Client: A glycine in a loop of my target, a DUF4286 family protein from Legionella, offers its bare backbone to a nanobody.

The target is: MINQDNIIYEVNVCTHADIADEYYSWLREHTQQMLSFSGFKEVSILKEIKSDVKNLHYFTVHYYVESLHALEQYLSQHAEYMRAQALEKFSGQFTVSRRVFAVVYENRQ

The starting nanobody is: DVQLVESGGGLVQPGGSLRLSCAASESILKHHMMAWYRQGPGEQRELVAVITNKDKPAYADSVKGRFTISRDNAKNMVYLLMSNLRPEDTAVYYCNRAKQDPWGQGTQVTVSS

Backbone model:
Amino acid sequence: MINQDNIIYEVNVCTHADIADEYYSWLREHTQQMLSFSGFKEVSILKEIKSDVKNLHYFTVHYYVESLHALEQYLSQHAEYMRAQALEKFSGQFTVSRRVFAVVYENRQ
Amino acid sequence: DVQLVESGGGLVQPGGSLRLSCAASESILKHHMMAWYRQGPGEQRELVAVITNKDKPAYADSVKGRFTISRDNAKNMVYLLMSNLRPEDTAVYYCNRAKQDPWGQGTQVTVSS
Repeated sequence: MINQDNIIYEVNVCTHADIADEYYSWLREHTQQMLSFSGFKEVSILKEIKSDVKNLHYFTVHYYVESLHALEQYLSQHAEYMRAQALEKFSGQFTVSRRVFAVVYENRQ
Repeated sequence: DVQLVESGGGLVQPGGSLRLSCAASESILKHHMMAWYRQGPGEQRELVAVITNKDKPAYADSVKGRFTISRDNAKNMVYLLMSNLRPEDTAVYYCNRAKQDPWGQGTQVTVSS
């Protein structure tokens, strides 16, 4: 049984080093906007410690979303507009891929 | 459906050179980072080089100084100039818009004496 609550929306981004600082600064503001959507509770921005190519920087964003329904509402109503912001500023200079997870166990100290 | 067609592979001796070509559309080159990947027998695909739509390249350490990625917007082409080739460069080489399906058939490069 897959729990449709406690969802991670993962966005993986690769940028060239030339724009990585500008992209990160923009991403900080962008993720705050994302938290305004219903059901979006927390965000973590992760940067890969080692990359397979020296001048490429890899970022992963995890949005904690309270339910799959909330994520689906975002995807249908807002995602096109929000994704267009990145394309407007950075088209041709980054890659993006996305995955959706259900949290099936979590234990933090 | 996006079509990327790789060509230019072949058999070459160690120390030799080849230029690989990738035919792409104007839209792909305008909107995507373009990359060359390679896959040896029984191995996973690995990134070899990337180039942004602003002509900023990046290279895997194993090929830096020997390979050059470039693009020609007028001809809708991406190139990989490979020089000082070594047997470990033997692989099928793929052009892709940064690791996105679908992949082309690739072009075989074989470095052998």

How do they meet?

Consultant: All structures and outcomes here are computed, not measured. With each chain numbered sequentially, that glycine is Gly92, and it forms backbone hydrogen bonds with binder His31 and Asn53. Binder Met33 lies against target Gln93, Phe94 and Thr95, while CDR2 also reaches target His16, Asp18 and Leu56. The best design so far serves as the reference.

Client: What does Asn53Gln in the binder's CDR2 do?

Consultant: It is predicted to bind far worse. Asn53 hydrogen-bonds to the backbone of target Ser91 and Gly92, whereas this candidate cannot be placed reliably. The longer side chain may not fit.

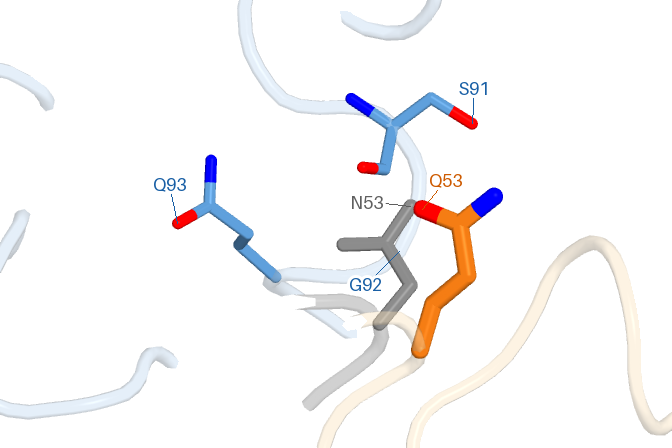
Asn53Gln beside target Ser91, Gly92 and Gln93, with the old side chain gray, the new one orange and target residues blue. Throughout, dashed lines are the polar contacts of just the one model drawn; the text goes by what most predictions agree on, which may be fewer bonds.

Client: And Asn53Ala with Pro57Thr, both in CDR2?

Consultant: This candidate scores above the start and becomes the reference. Ala53 gives up the bond to target Ser91 but keeps the one to Gly92, and Thr57 preserves proline's backbone bond to target His16. These contacts don't explain the gain, and neither mutation can be credited alone.

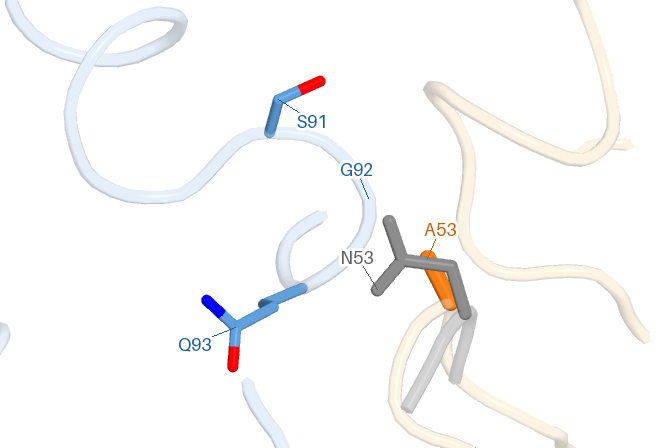
Asn53Ala beside target Ser91, Gly92 and Gln93.

Client: What about His31Asn and Met33Gln in CDR1, plus Thr57Met?

Consultant: The modelled interaction gets much weaker, with no dependable binding arrangement. In the reference, His31 bonds to target Ser91 and Gly92, and Met33 covers target Phe94. Polar glutamine may suit that patch poorly, but any of the mutations could be responsible.

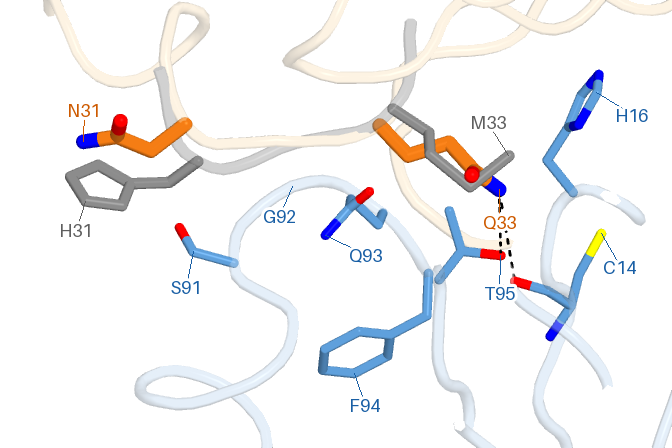
Met33Gln and His31Asn near target Cys14, His16 and Ser91 through Thr95.

Client: Suppose His31Asn comes with Lys54Tyr in CDR2?

Consultant: That is expected to reduce affinity sharply. Lys54 normally rests on target Gln93, but this complex is too uncertain to read. Suspicion falls on the recurring His31Asn, although it is never tested alone.

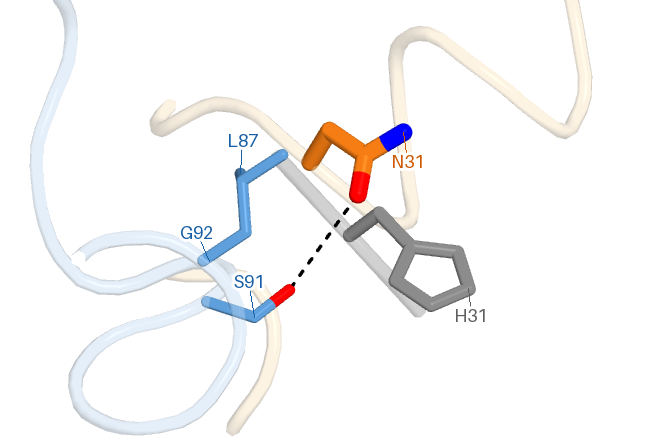
His31Asn near target Leu87, Ser91 and Gly92.

Client: How does Ala53Leu fare?

Consultant: It scores far below the reference. Leucine retains alanine's backbone bond and packing with target Gly92, so the contacts offer no explanation. Together with glutamine, it suggests little room beyond asparagine's size.

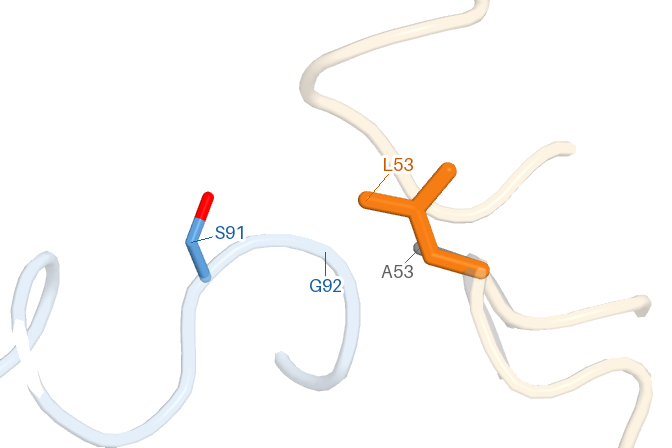
Ala53Leu beside target Ser91 and Gly92.

Client: And His32Asn in CDR1 with Lys56Arg in CDR2?

Consultant: The pair is computed to be unfavorable. Binder residue 32 only grazes target Gly92 either way. Arg56 stays against target His16 and turns lysine's packing with Asp18 into a salt bridge, so an added charge pair doesn't guarantee improvement.

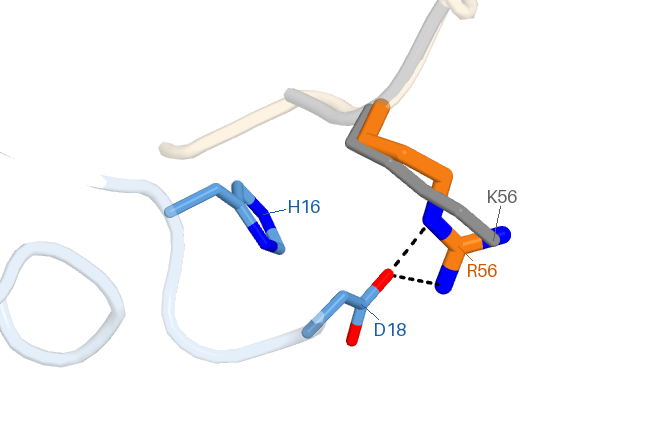
Lys56Arg beside target His16 and Asp18.

Client: What of Met33Arg, with Tyr59Trp in CDR2 and Arg97Ile in CDR3?

Consultant: Predicted binding is far worse, and no trustworthy complex emerges. Binder Tyr59 and Arg97 have little or no target contact beforehand. Putting a charge in Met33's packed position is a plausible cause, though not an isolated one.

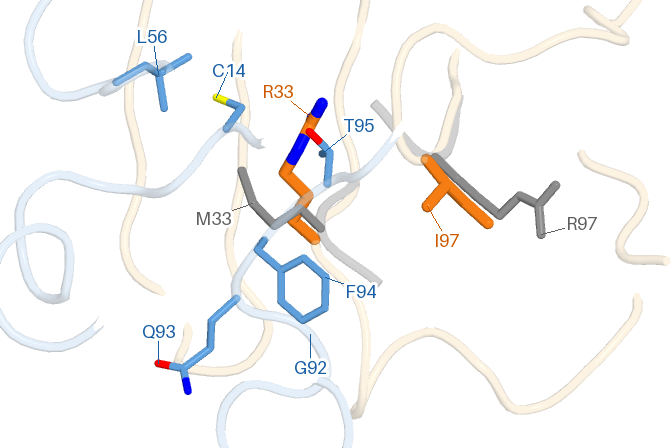
Met33Arg and Arg97Ile laid onto the earlier design's pose, near target Cys14, Leu56 and Gly92 through Thr95.

Client: What does Lys99Trp do in CDR3?

Consultant: Predicted affinity is essentially unchanged, so the reference stays. Lysine has no lasting target contact, and tryptophan merely brushes target Thr95.

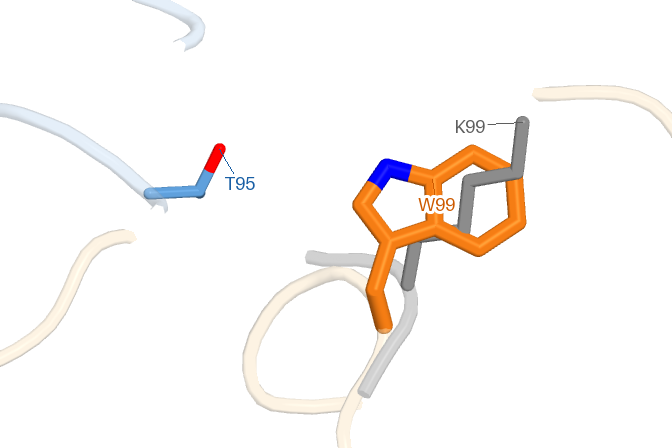
Lys99Trp near target Thr95.

Client: How about His32Thr with Thr52Tyr in CDR2?

Consultant: This candidate is predicted to bind much worse, and its placement is uncertain. Both original residues lightly touch target Gly92, and Thr52 also skims target His16. A tyrosine ring might crowd that space.

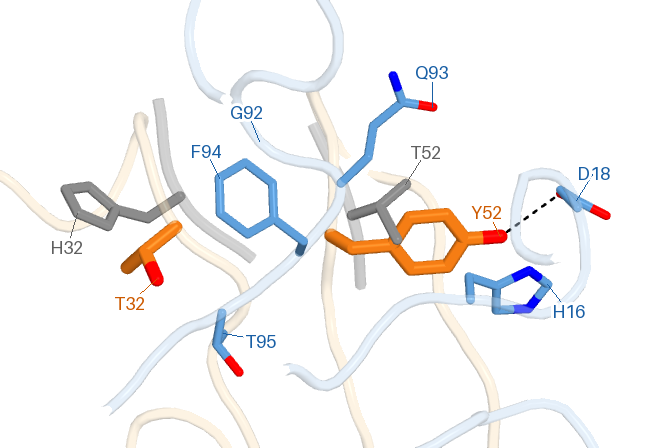
Thr52Tyr and His32Thr near target His16, Asp18 and Gly92 through Thr95.

Client: And Met33Pro and Lys54Glu, with Ala98Val in CDR3?

Consultant: They are computed to be strongly unfavorable. The original residues all lie against target Gln93 through Thr95, and no reliable arrangement replaces those contacts. Proline could distort the backbone, but the effects can't be separated.

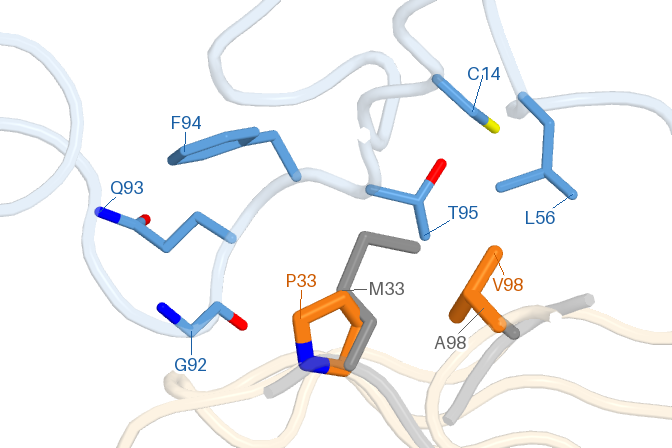
Met33Pro and Ala98Val laid onto the earlier design's pose, near target Cys14, Leu56 and Gly92 through Thr95.

Client: What about Ala98Ile alone?

Consultant: It is expected to enhance affinity and is carried forward. Like alanine, isoleucine meets target Thr95. Binder Met33 now also reaches target Cys14 and Thr15, and framework Leu47 reaches target Asp52. The larger nonpolar side chain may seat the nanobody more snugly.

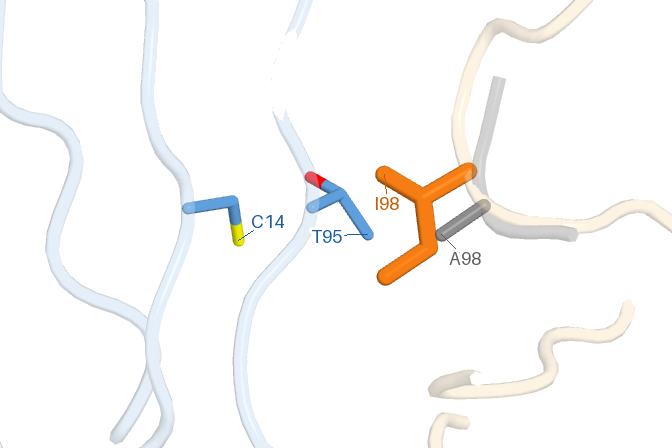
Ala98Ile beside target Cys14 and Thr95.

Client: What happens with Met33Ile?

Consultant: The modelled interaction gets weaker. Isoleucine keeps target Gln93 and Phe94 but loses Cys14, Thr15 and Thr95, while binder Thr52 leaves target His16. Methionine's flexible reach seems to matter beyond simple hydrophobicity.

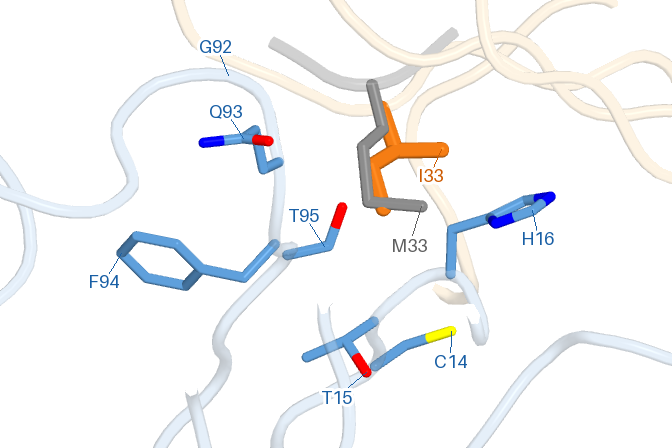
Met33Ile among target Cys14 through His16 and Gly92 through Thr95.

Client: And Ala58Leu in CDR2?

Consultant: It is predicted to bind far worse. Alanine touches target Leu56, and leucine adds target His16, Val53 and Asn55. Although binder Lys56 gains a salt bridge to target Asp18, binder Val50, Thr57 and Ile98 lose their respective holds on target Leu56, His16 and Thr95. The bulk probably shifts the interface.

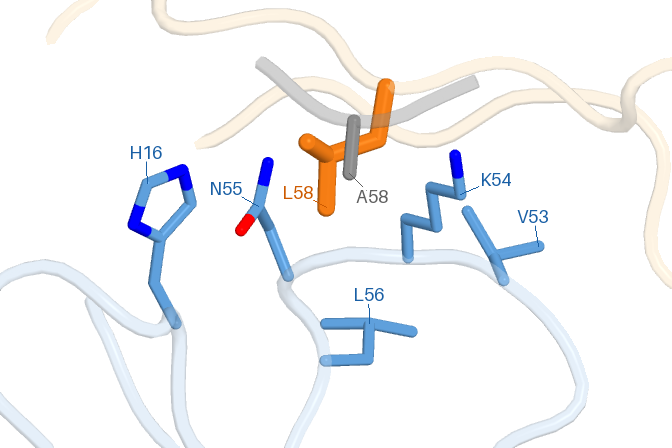
Ala58Leu near target His16 and Val53 through Leu56.

Client: How do His32Asn, Tyr59Ile and Lys99Trp fare together?

Consultant: This candidate is predicted to bind better and becomes the reference. Binder positions 32 and 59 remain marginal contacts. Where Lys99 only skims target Asp52 and Tyr58, tryptophan spreads across target Asn12, Val13, Cys14, Tyr58, Thr95, Val96 and Ser97. Since Lys99Trp alone is neutral in the earlier design, this fit may depend on Ile98 or the accompanying mutations.

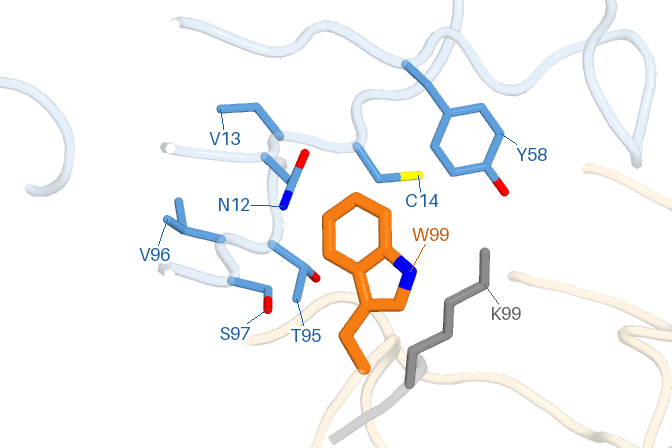
Lys99Trp with target Asn12 through Cys14, Tyr58 and Thr95 through Ser97.

Client: What about Met33Ala with Trp99Arg?

Consultant: Expected affinity falls steeply. Ala33 scarcely reaches the patch methionine covers. Arg99 keeps target Tyr58 and forms salt bridges with target Glu48 and Asp52, but abandons the ring's other partners. The charge pairs apparently cannot replace the packing lost at both positions.

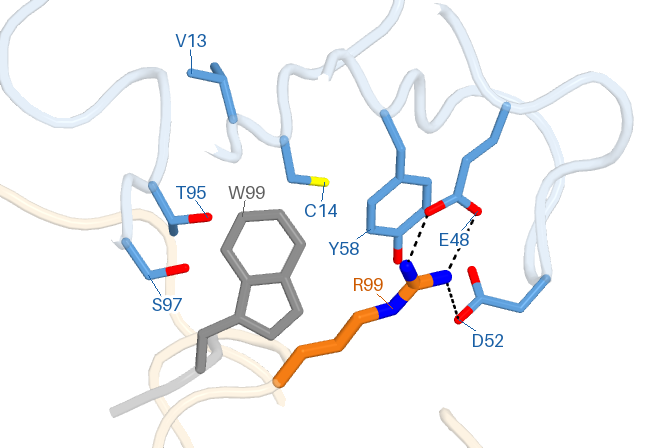
Trp99Arg with target residues including Glu48, Asp52 and Tyr58.

Client: And Trp99Ser by itself?

Consultant: It scores below the reference. Serine makes no sustained contact with the target strands that tryptophan covers, and binder Ala58 loses target Asn55. This supports a contribution from the ring in this background.

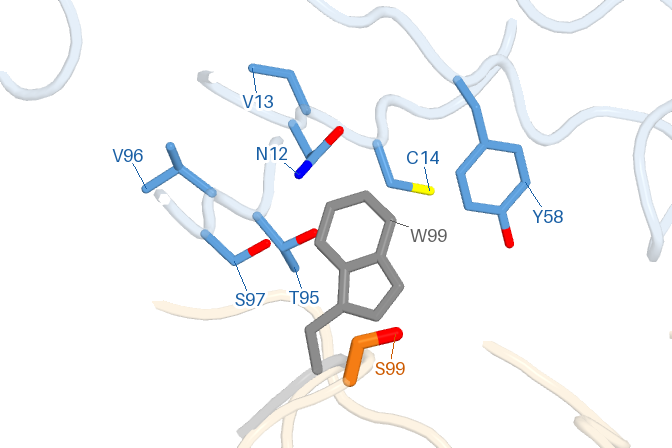
Trp99Ser with target Asn12 through Cys14, Tyr58 and Thr95 through Ser97.

Client: What do Val50Glu in CDR2, Lys56Arg and Trp99His do?

Consultant: Together they are computed to be highly unfavorable, leaving no credible bound structure. Val50 ordinarily sits against target Leu56, a likely poor neighbor for a charge, and histidine offers less surface than tryptophan. Each mutation's share is unknown.

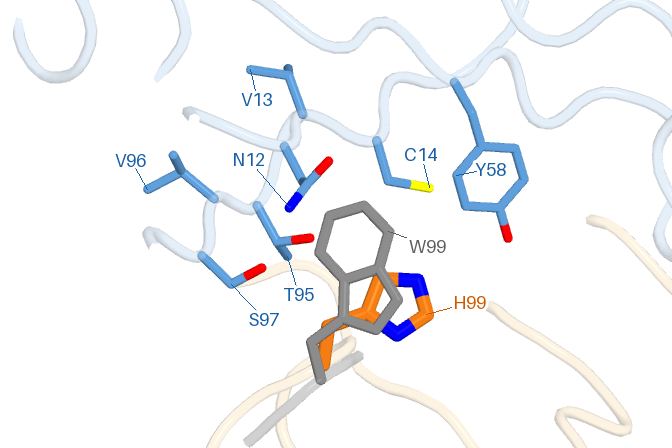
Trp99His with target Asn12 through Cys14, Tyr58 and Thr95 through Ser97.

Client: Which design comes out best overall?

Consultant: The one carrying His32Asn, Asn53Ala, Pro57Thr, Tyr59Ile, Ala98Ile and Lys99Trp. It is predicted to bind far better than the start, with a confidently modelled interface.

Its sequence is: DVQLVESGGGLVQPGGSLRLSCAASESILKHNMMAWYRQGPGEQRELVAVITAKDKTAIADSVKGRFTISRDNAKNMVYLLMSNLRPEDTAVYYCNRIWQDPWGQGTQVTVSS

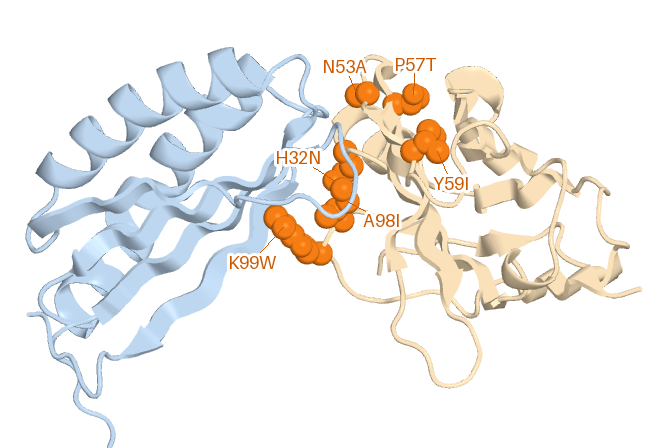
The whole final complex, with the target pale blue, the binder pale orange and side chains that differ from the start as orange spheres.

Client: So what does this target want from a binder?

Consultant: The predictions favor nonpolar packing around a set of backbone hydrogen bonds. Those bonds join binder residues 31 and 53 to target Gly92, and binder residue 57 to target His16. For packing, they favor long, flexible Met33 between target Cys14 and Phe94, Ile98 against target Thr95 and, in that setting, broad Trp99 across the target's strands.

They also favor keeping binder positions 53 and 58 small, and avoiding a shorter residue at 33 or salt bridges gained at the expense of packing. Retaining binder His31, Val50, Thr52 and Lys54 looks prudent, though that evidence comes only from combined mutations.